# Shaping a minibinder against a plasmid stabilization protein

A tyrosine stands out on a helix of the target, a plasmid stabilization protein from an unclassified Sulfuricurvum. Around it lie a hydrophobic patch and charged side chains, with a sheet beyond. Every structure here is a model, and each effect on binding comes from calculation, not experiment.

Target sequence: MNFSVFWTDAAQNDLSTLVEHIYQESPQNARTIFHTIRERSESLNRFPERGRVVPELSDIGLFTYRELIIERWRLIYKIDAHRVFVTALFDSRQNMEDILFQRLIRR

Starting binder, 91 residues: MTKEELEKLSRKELLLLILRLIQELFSAINDFGYNHEESEDGIKKYEEMKEKADKMEKIFFFLEENPDVSVEKYQEVVEEIEELIEIVENQ

The predicted pose of the binder on its target:
């Protein structure tokens, strides 16, 4: 029932980069989205299979990665036994296929 | 950072630094939790660390909403978060 939720180094870097870009425009929005993304990721401690399989990866036969949509961002994660690993966080308007292939296949 | 370095930063720069340090703190706690998840003592320490980090985040929200707070308070918060990071990393 209970899953432990952990972030990879790459995902933590994604979040830091995202927060810093938003901060330049609005410190309050940066704070809010940082809190929201952390809360949504922690919620994966229960029912982590509720996130849909990432369509871009399932199209090439990779079914182990799921996502949550948080405003305009995609939180990419996988489930491994009793653990959830958050592996990436992207703006939905970016070319996700290039970034996902670089991180999820090569690692 | 030294006190002299902190004294040169504006309120906006201090808030950005605090936000970065909070992210580093959660990252350090994440790494600790992953490495100690099979220990009851480790799980307890992990939860205590998360509570302290959550408090620092609430203080950050307070500082953002209250610009009349003295710059010295911002500097104290920076130093407190730096100490927490060191404690977590030395566990």
């Amino acid at each position: 029932m209970n899953f432990s939720v952990f972030w990879t180094d790459a995902a933590q870097n994604d979040l830091s980069t995202l927060v810093e870009h938003i901060y330049q425009e609005s410190p309050q929005n940066a704070r809010t989205i940082f809190h929201t993304i952390r809360e949504r990721s922690e919620s994966l401690n229960r029912f982590p299979e509720r996130g849909r399989v990432v369509p871009e990866l399932s199209d090439i036969g990779l079914f182990t990665y799921r996502e949550l949509i948080i405003e305009r961002w995609r939180l990419i994660y996988k489930i491994d036994a009793h653990r959830v690993f958050v592996t990436a966080l992207f703006d939905s308007r970016q070319n996700m296929e290039d970034i996902l292939f670089q991180r999820l296949i090569r690692r | 950072m030294t006190k002299e370095e902190l004294e040169k930063l504006s309120r906006k720069e201090l808030l950005l630094l605090i936000l970065r340090l909070i992210q580093e703190l959660f990252s350090a706690i994440n790494d600790f939790g992953y490495n100690h998840e099979e220990s009851e003592d480790g799980i307890k320490k992990y939860e205590e660390m998360k509570e302290k980090a959550d408090k620092m985040e609430k203080i950050f929200f307070f500082l953002e909403e209250n610009p009349d707070v003295s710059v010295e308070k911002y500097q104290e918060v920076v130093e407190e978060i730096e100490e927490l990071i060191e404690i977590v990393e030395n566990q």

The binder's second helix runs from target Y23 past F34 to the sheet, while its third faces target R31, H35 and R38. Each variant is made from, and compared with, the current lead.

## F61G

Binder F61, in the third helix, rests on target R31 and H35. What happens without its ring?

Predicted binding is improved, and this variant becomes the current lead. Glycine scarcely reaches R31, while binder E64 trades its R31 salt bridge for contact with target P27. The ring may have crowded this polar surface.

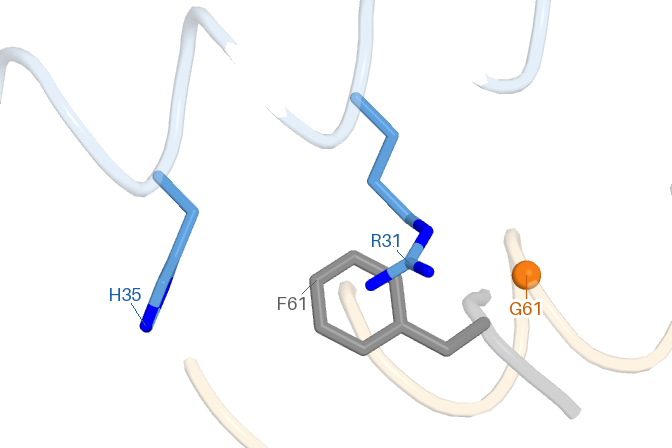
F61G beside target R31 and H35, with the old side chain gray, the new one orange and target residues blue. In every panel, a dashed line is a polar contact in that particular model; the discussion ignores those that don't recur across predictions.

## E64L

One turn along, binder E64 lies against target P27 and Q28. Can leucine take its place?

The change is expected to reduce affinity sharply, and no reliable complex emerges. A polar, acidic group may suit this edge near target R31.

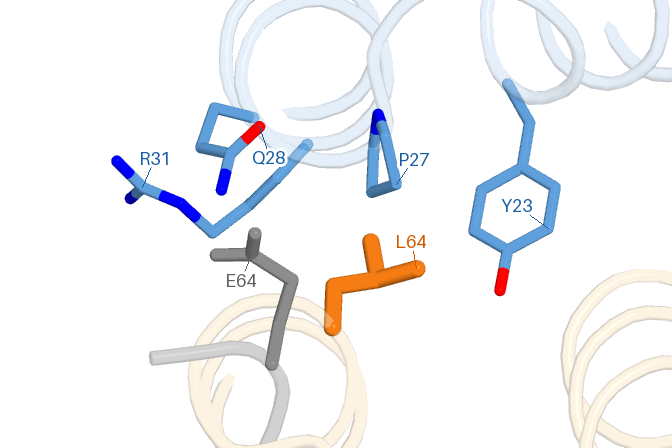
E64L with target Y23, P27, Q28 and R31.

## N30I

Binder N30, in the second helix, touches target W7 and hydrogen-bonds to its backbone. How does isoleucine fare?

The calculation strongly disfavors it and finds no convincing pose. Isoleucine's side chain cannot hydrogen-bond, so it probably leaves the strand's backbone unsatisfied.

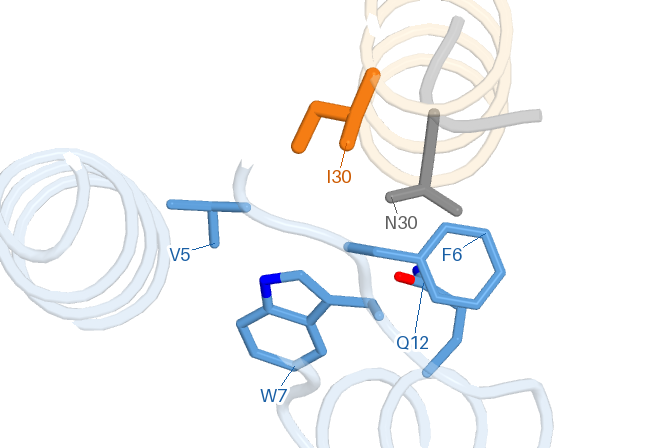
N30I with target V5, F6, W7 and Q12.

## I22M/F26L

Binder I22 and F26 both contact target F34, and F26 also meets R38. What do methionine and leucine offer?

Predicted binding is reduced. Both keep the same partners, although binder Q23 loses target V19. Leucine may cover the patch less well than a ring, but either change could be responsible.

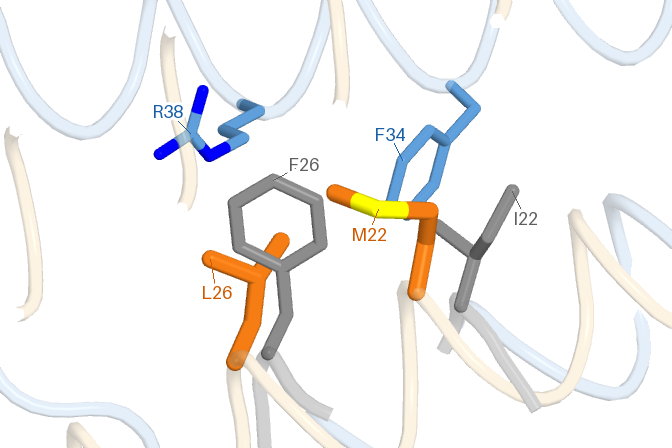
I22M/F26L with target F34 and R38.

## E64D

Does the length of binder E64, which reaches target P27 and Q28, matter?

Predicted binding is essentially unchanged, and glutamate stays. Aspartate only grazes those residues. Set beside leucine, this suggests that charge or polarity counts for more than packing here.

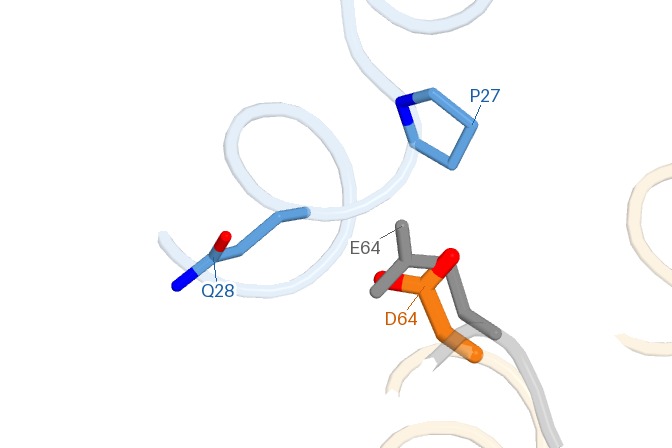
E64D with target P27 and Q28.

## F60Y/E64R

Binder F60 leans on target R31, close to where E64 meets P27 and Q28. What follows from adding a hydroxyl and reversing the charge?

Expected affinity falls steeply, with no dependable pose. Arginine could repel target R31, though the tyrosine may also contribute.

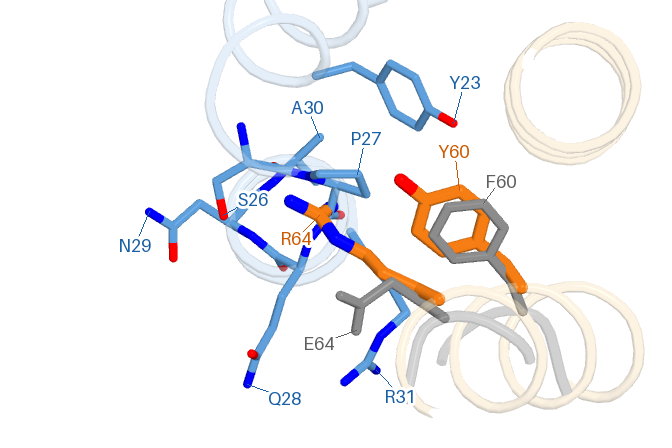
F60Y/E64R overlaid on the earlier pose, near target Y23, P27, Q28 and R31.

## R20Y/F26G

Binder R20 forms a salt bridge with target E20, and F26 covers target F34 and R38. What if a ring appears at one position and vanishes from the other?

The pair is heavily disfavored by the calculation, and its placement is uncertain. Losing the charge pair, the hydrophobic cover or both could explain this.

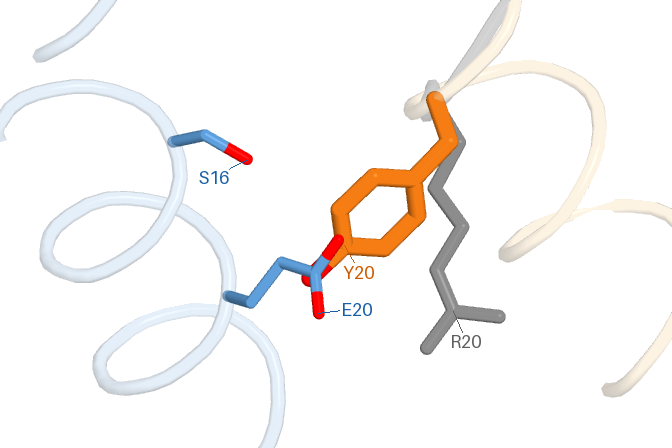
R20Y overlaid on the earlier pose, with target S16 and E20.

## L19V/G33Y

Binder L19 nestles against target V19 and Y23, whereas G33 hardly meets target F6. Can the first shrink while the second grows?

Predicted binding is greatly reduced, and no credible arrangement appears. Valine may fall short of its partners, or tyrosine may crowd the sheet.

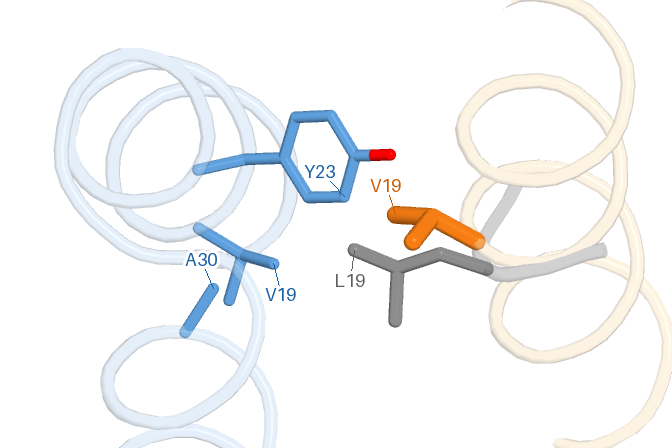
L19V overlaid on the earlier pose, with target V19, Y23 and A30.

## L16F/S27G

Binder L16 contacts target Y23, including a backbone hydrogen bond, and S27 hydrogen-bonds to target Q12. What comes of a ring at 16 and glycine at 27?

Together they are expected to enhance affinity, and both enter the current lead. F16 retains the Y23 contacts and adds target E20, while G27 only brushes Q12. Broader packing or a closer approach of the helix may account for the gain.

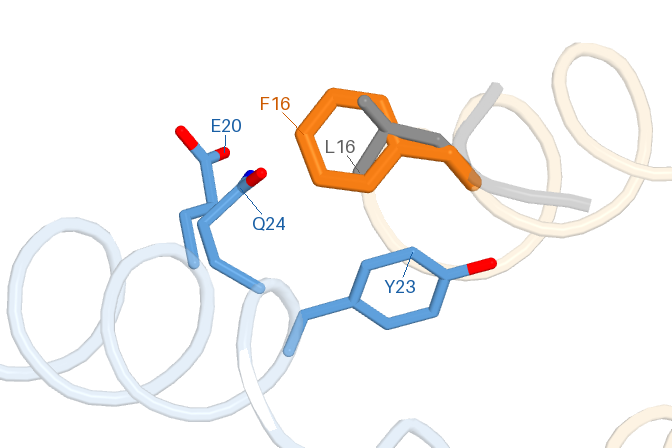
L16F with target E20, Y23 and Q24.

## F60L

Binder F60 now touches both target Y23 and R31. Must it be aromatic?

The calculation shows little difference, so F60 remains. Leucine keeps R31 but loses Y23, which binder K12 picks up, perhaps in compensation.

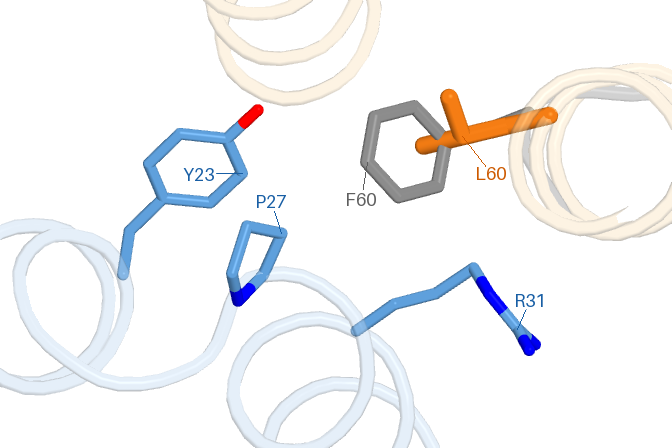
F60L with target Y23, P27 and R31.

## F26M/Y34I

Binder F26 sits on target F34 and R38, and binder Y34 on the sheet's F6 and F85. Can methionine and isoleucine replace these rings?

The swap is expected to reduce affinity. Both keep their partners, and I34 adds a backbone hydrogen bond with target R83, so the contacts do not explain the loss. Flat rings may simply fit better.

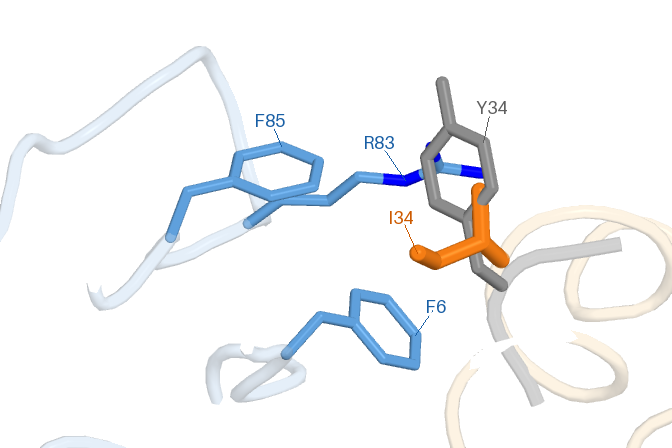
Y34I with target F6, R83 and F85.

## G27L

Binder G27 makes only glancing contact with target Q12. What does leucine do there?

Predicted binding drops markedly. Leucine does press against Q12, but binder R20 loses its packing on target E20. Since earlier leads accommodate serine, bulk here probably pushes the helix out of position.

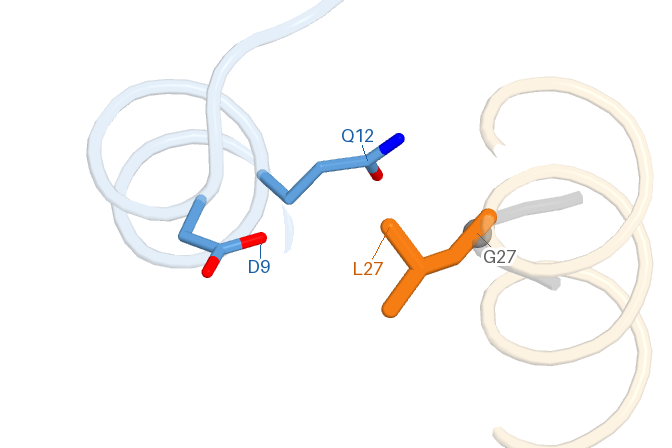
G27L with target D9 and Q12.

## R20Q/F26L

Binder R20 lies along target E20, and F26 against F34 and R38. How do glutamine and leucine compare?

The calculation disfavors them by a wide margin. Q20 finds no lasting partner, while L26 keeps the ring's neighbors. Losing the positive charge plausibly hurts, but F26L also appears in an earlier disfavored pair, so the cause is unresolved.

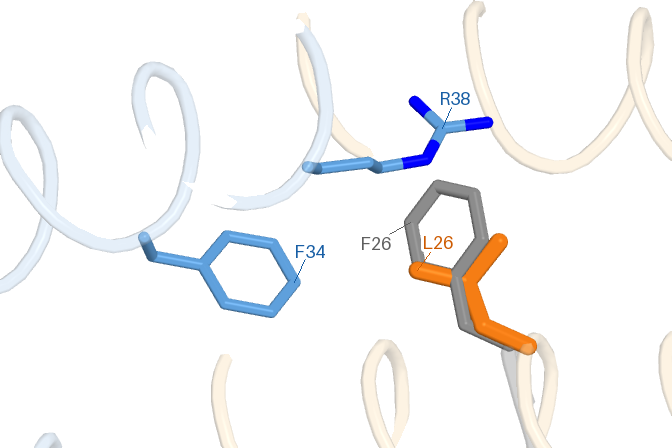
F26L with target F34 and R38.

## L19F/Q23V

Binder L19 touches target V19 and Y23, and binder Q23 spans target S16, V19 and F34. What if the first grows and the second becomes small and nonpolar?

Predicted binding is improved, making this the current lead. F19 extends to target A30, V23 keeps S16 and F34, and binder D31 gains a hydrogen bond to target Q12. The changes may be complementary, with valine leaving room for the ring.

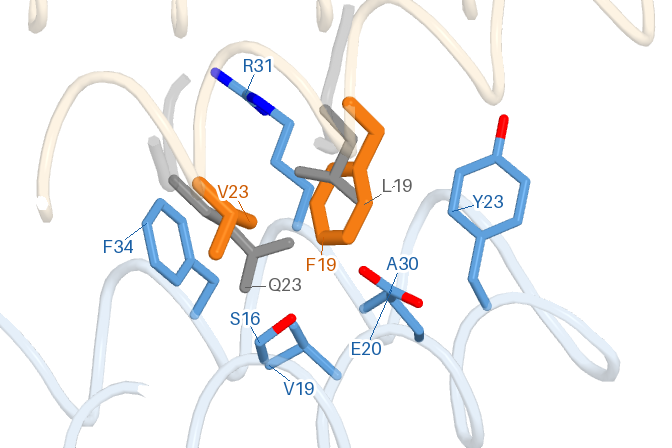
L19F/Q23V with target S16, V19, E20, Y23, A30, R31 and F34.

## E57F/F60K

Binder E57 forms a salt bridge with target R38, and F60 contacts target Y23 and R31. What about a ring at 57 and lysine at 60?

Expected affinity stays about level, and neither change is kept. F57 gives up the bridge but meets target R31, F34 and H35, while K60 barely reaches Y23. Gains and losses may cancel.

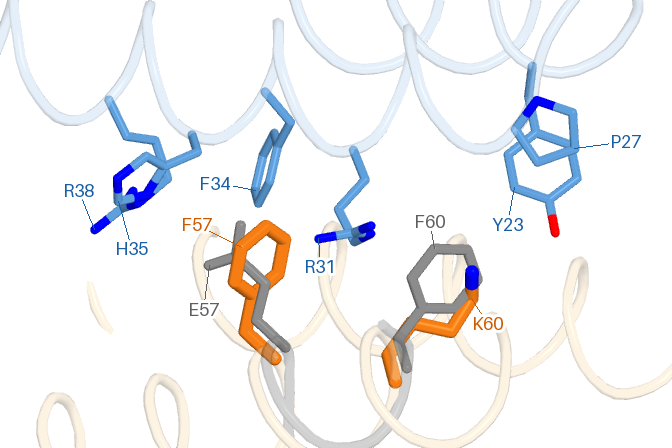
E57F/F60K with target Y23, P27, R31, F34, H35 and R38.

## V23L/G61F

Binder V23 contacts target S16 and F34, and G61 skims target R31. How does extra bulk at both positions play out?

It is expected to reduce affinity substantially. L23 exchanges S16 for target V19, and F61 again meets R31 and H35. Binder F16 and N30 lose their hydrogen bonds to target Y23 and W7, suggesting a displaced helix. This fits the earlier F61G result, though leucine may contribute.

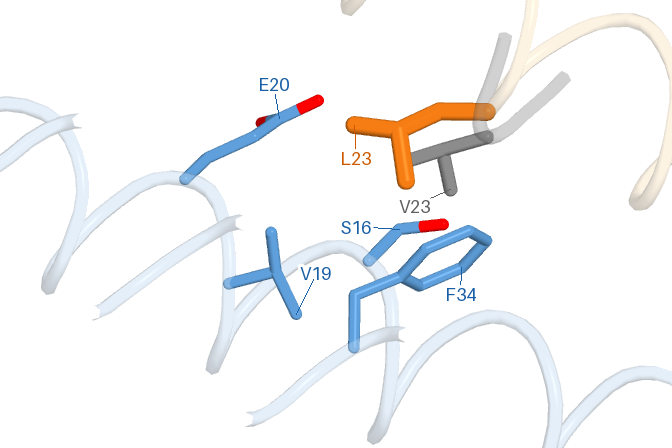
V23L with target S16, V19, E20 and F34.

## What this target wants from a binder

The best design carries L16F/L19F/Q23V/S27G/F61G. Its modelled interface is confident, and its predicted binding is far better than the starting binder's.

Final sequence: MTKEELEKLSRKELLFLIFRLIVELFGAINDFGYNHEESEDGIKKYEEMKEKADKMEKIFGFLEENPDVSVEKYQEVVEEIEELIEIVENQ

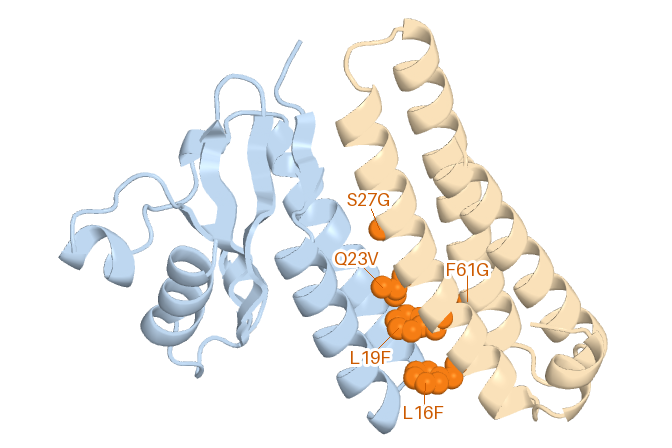
The final complex, with the target pale blue, the binder pale orange and the changed side chains as orange spheres.

The predictions favor aromatic binder residues along the second helix: F16 and F19 around target Y23, F26 on target F34, and Y34 on target F6 and F85. Compact binder V23 sits among them. Evidence for these choices comes from paired changes, so individual contributions remain uncertain.

Among polar binder residues, the calculations favor N30 at the backbone of target W7, an acid at 64, and probably R20 opposite target E20. Binder E37 and E38 also pair with target R83, and D54 with R38, though none of these is varied. Binder positions 57 and 60 appear more forgiving.

The predictions argue against bulk at binder positions 27 and 61, and against hydrophobic replacements at 30 and 64. On this surface, leaving room appears to matter as much as adding contact.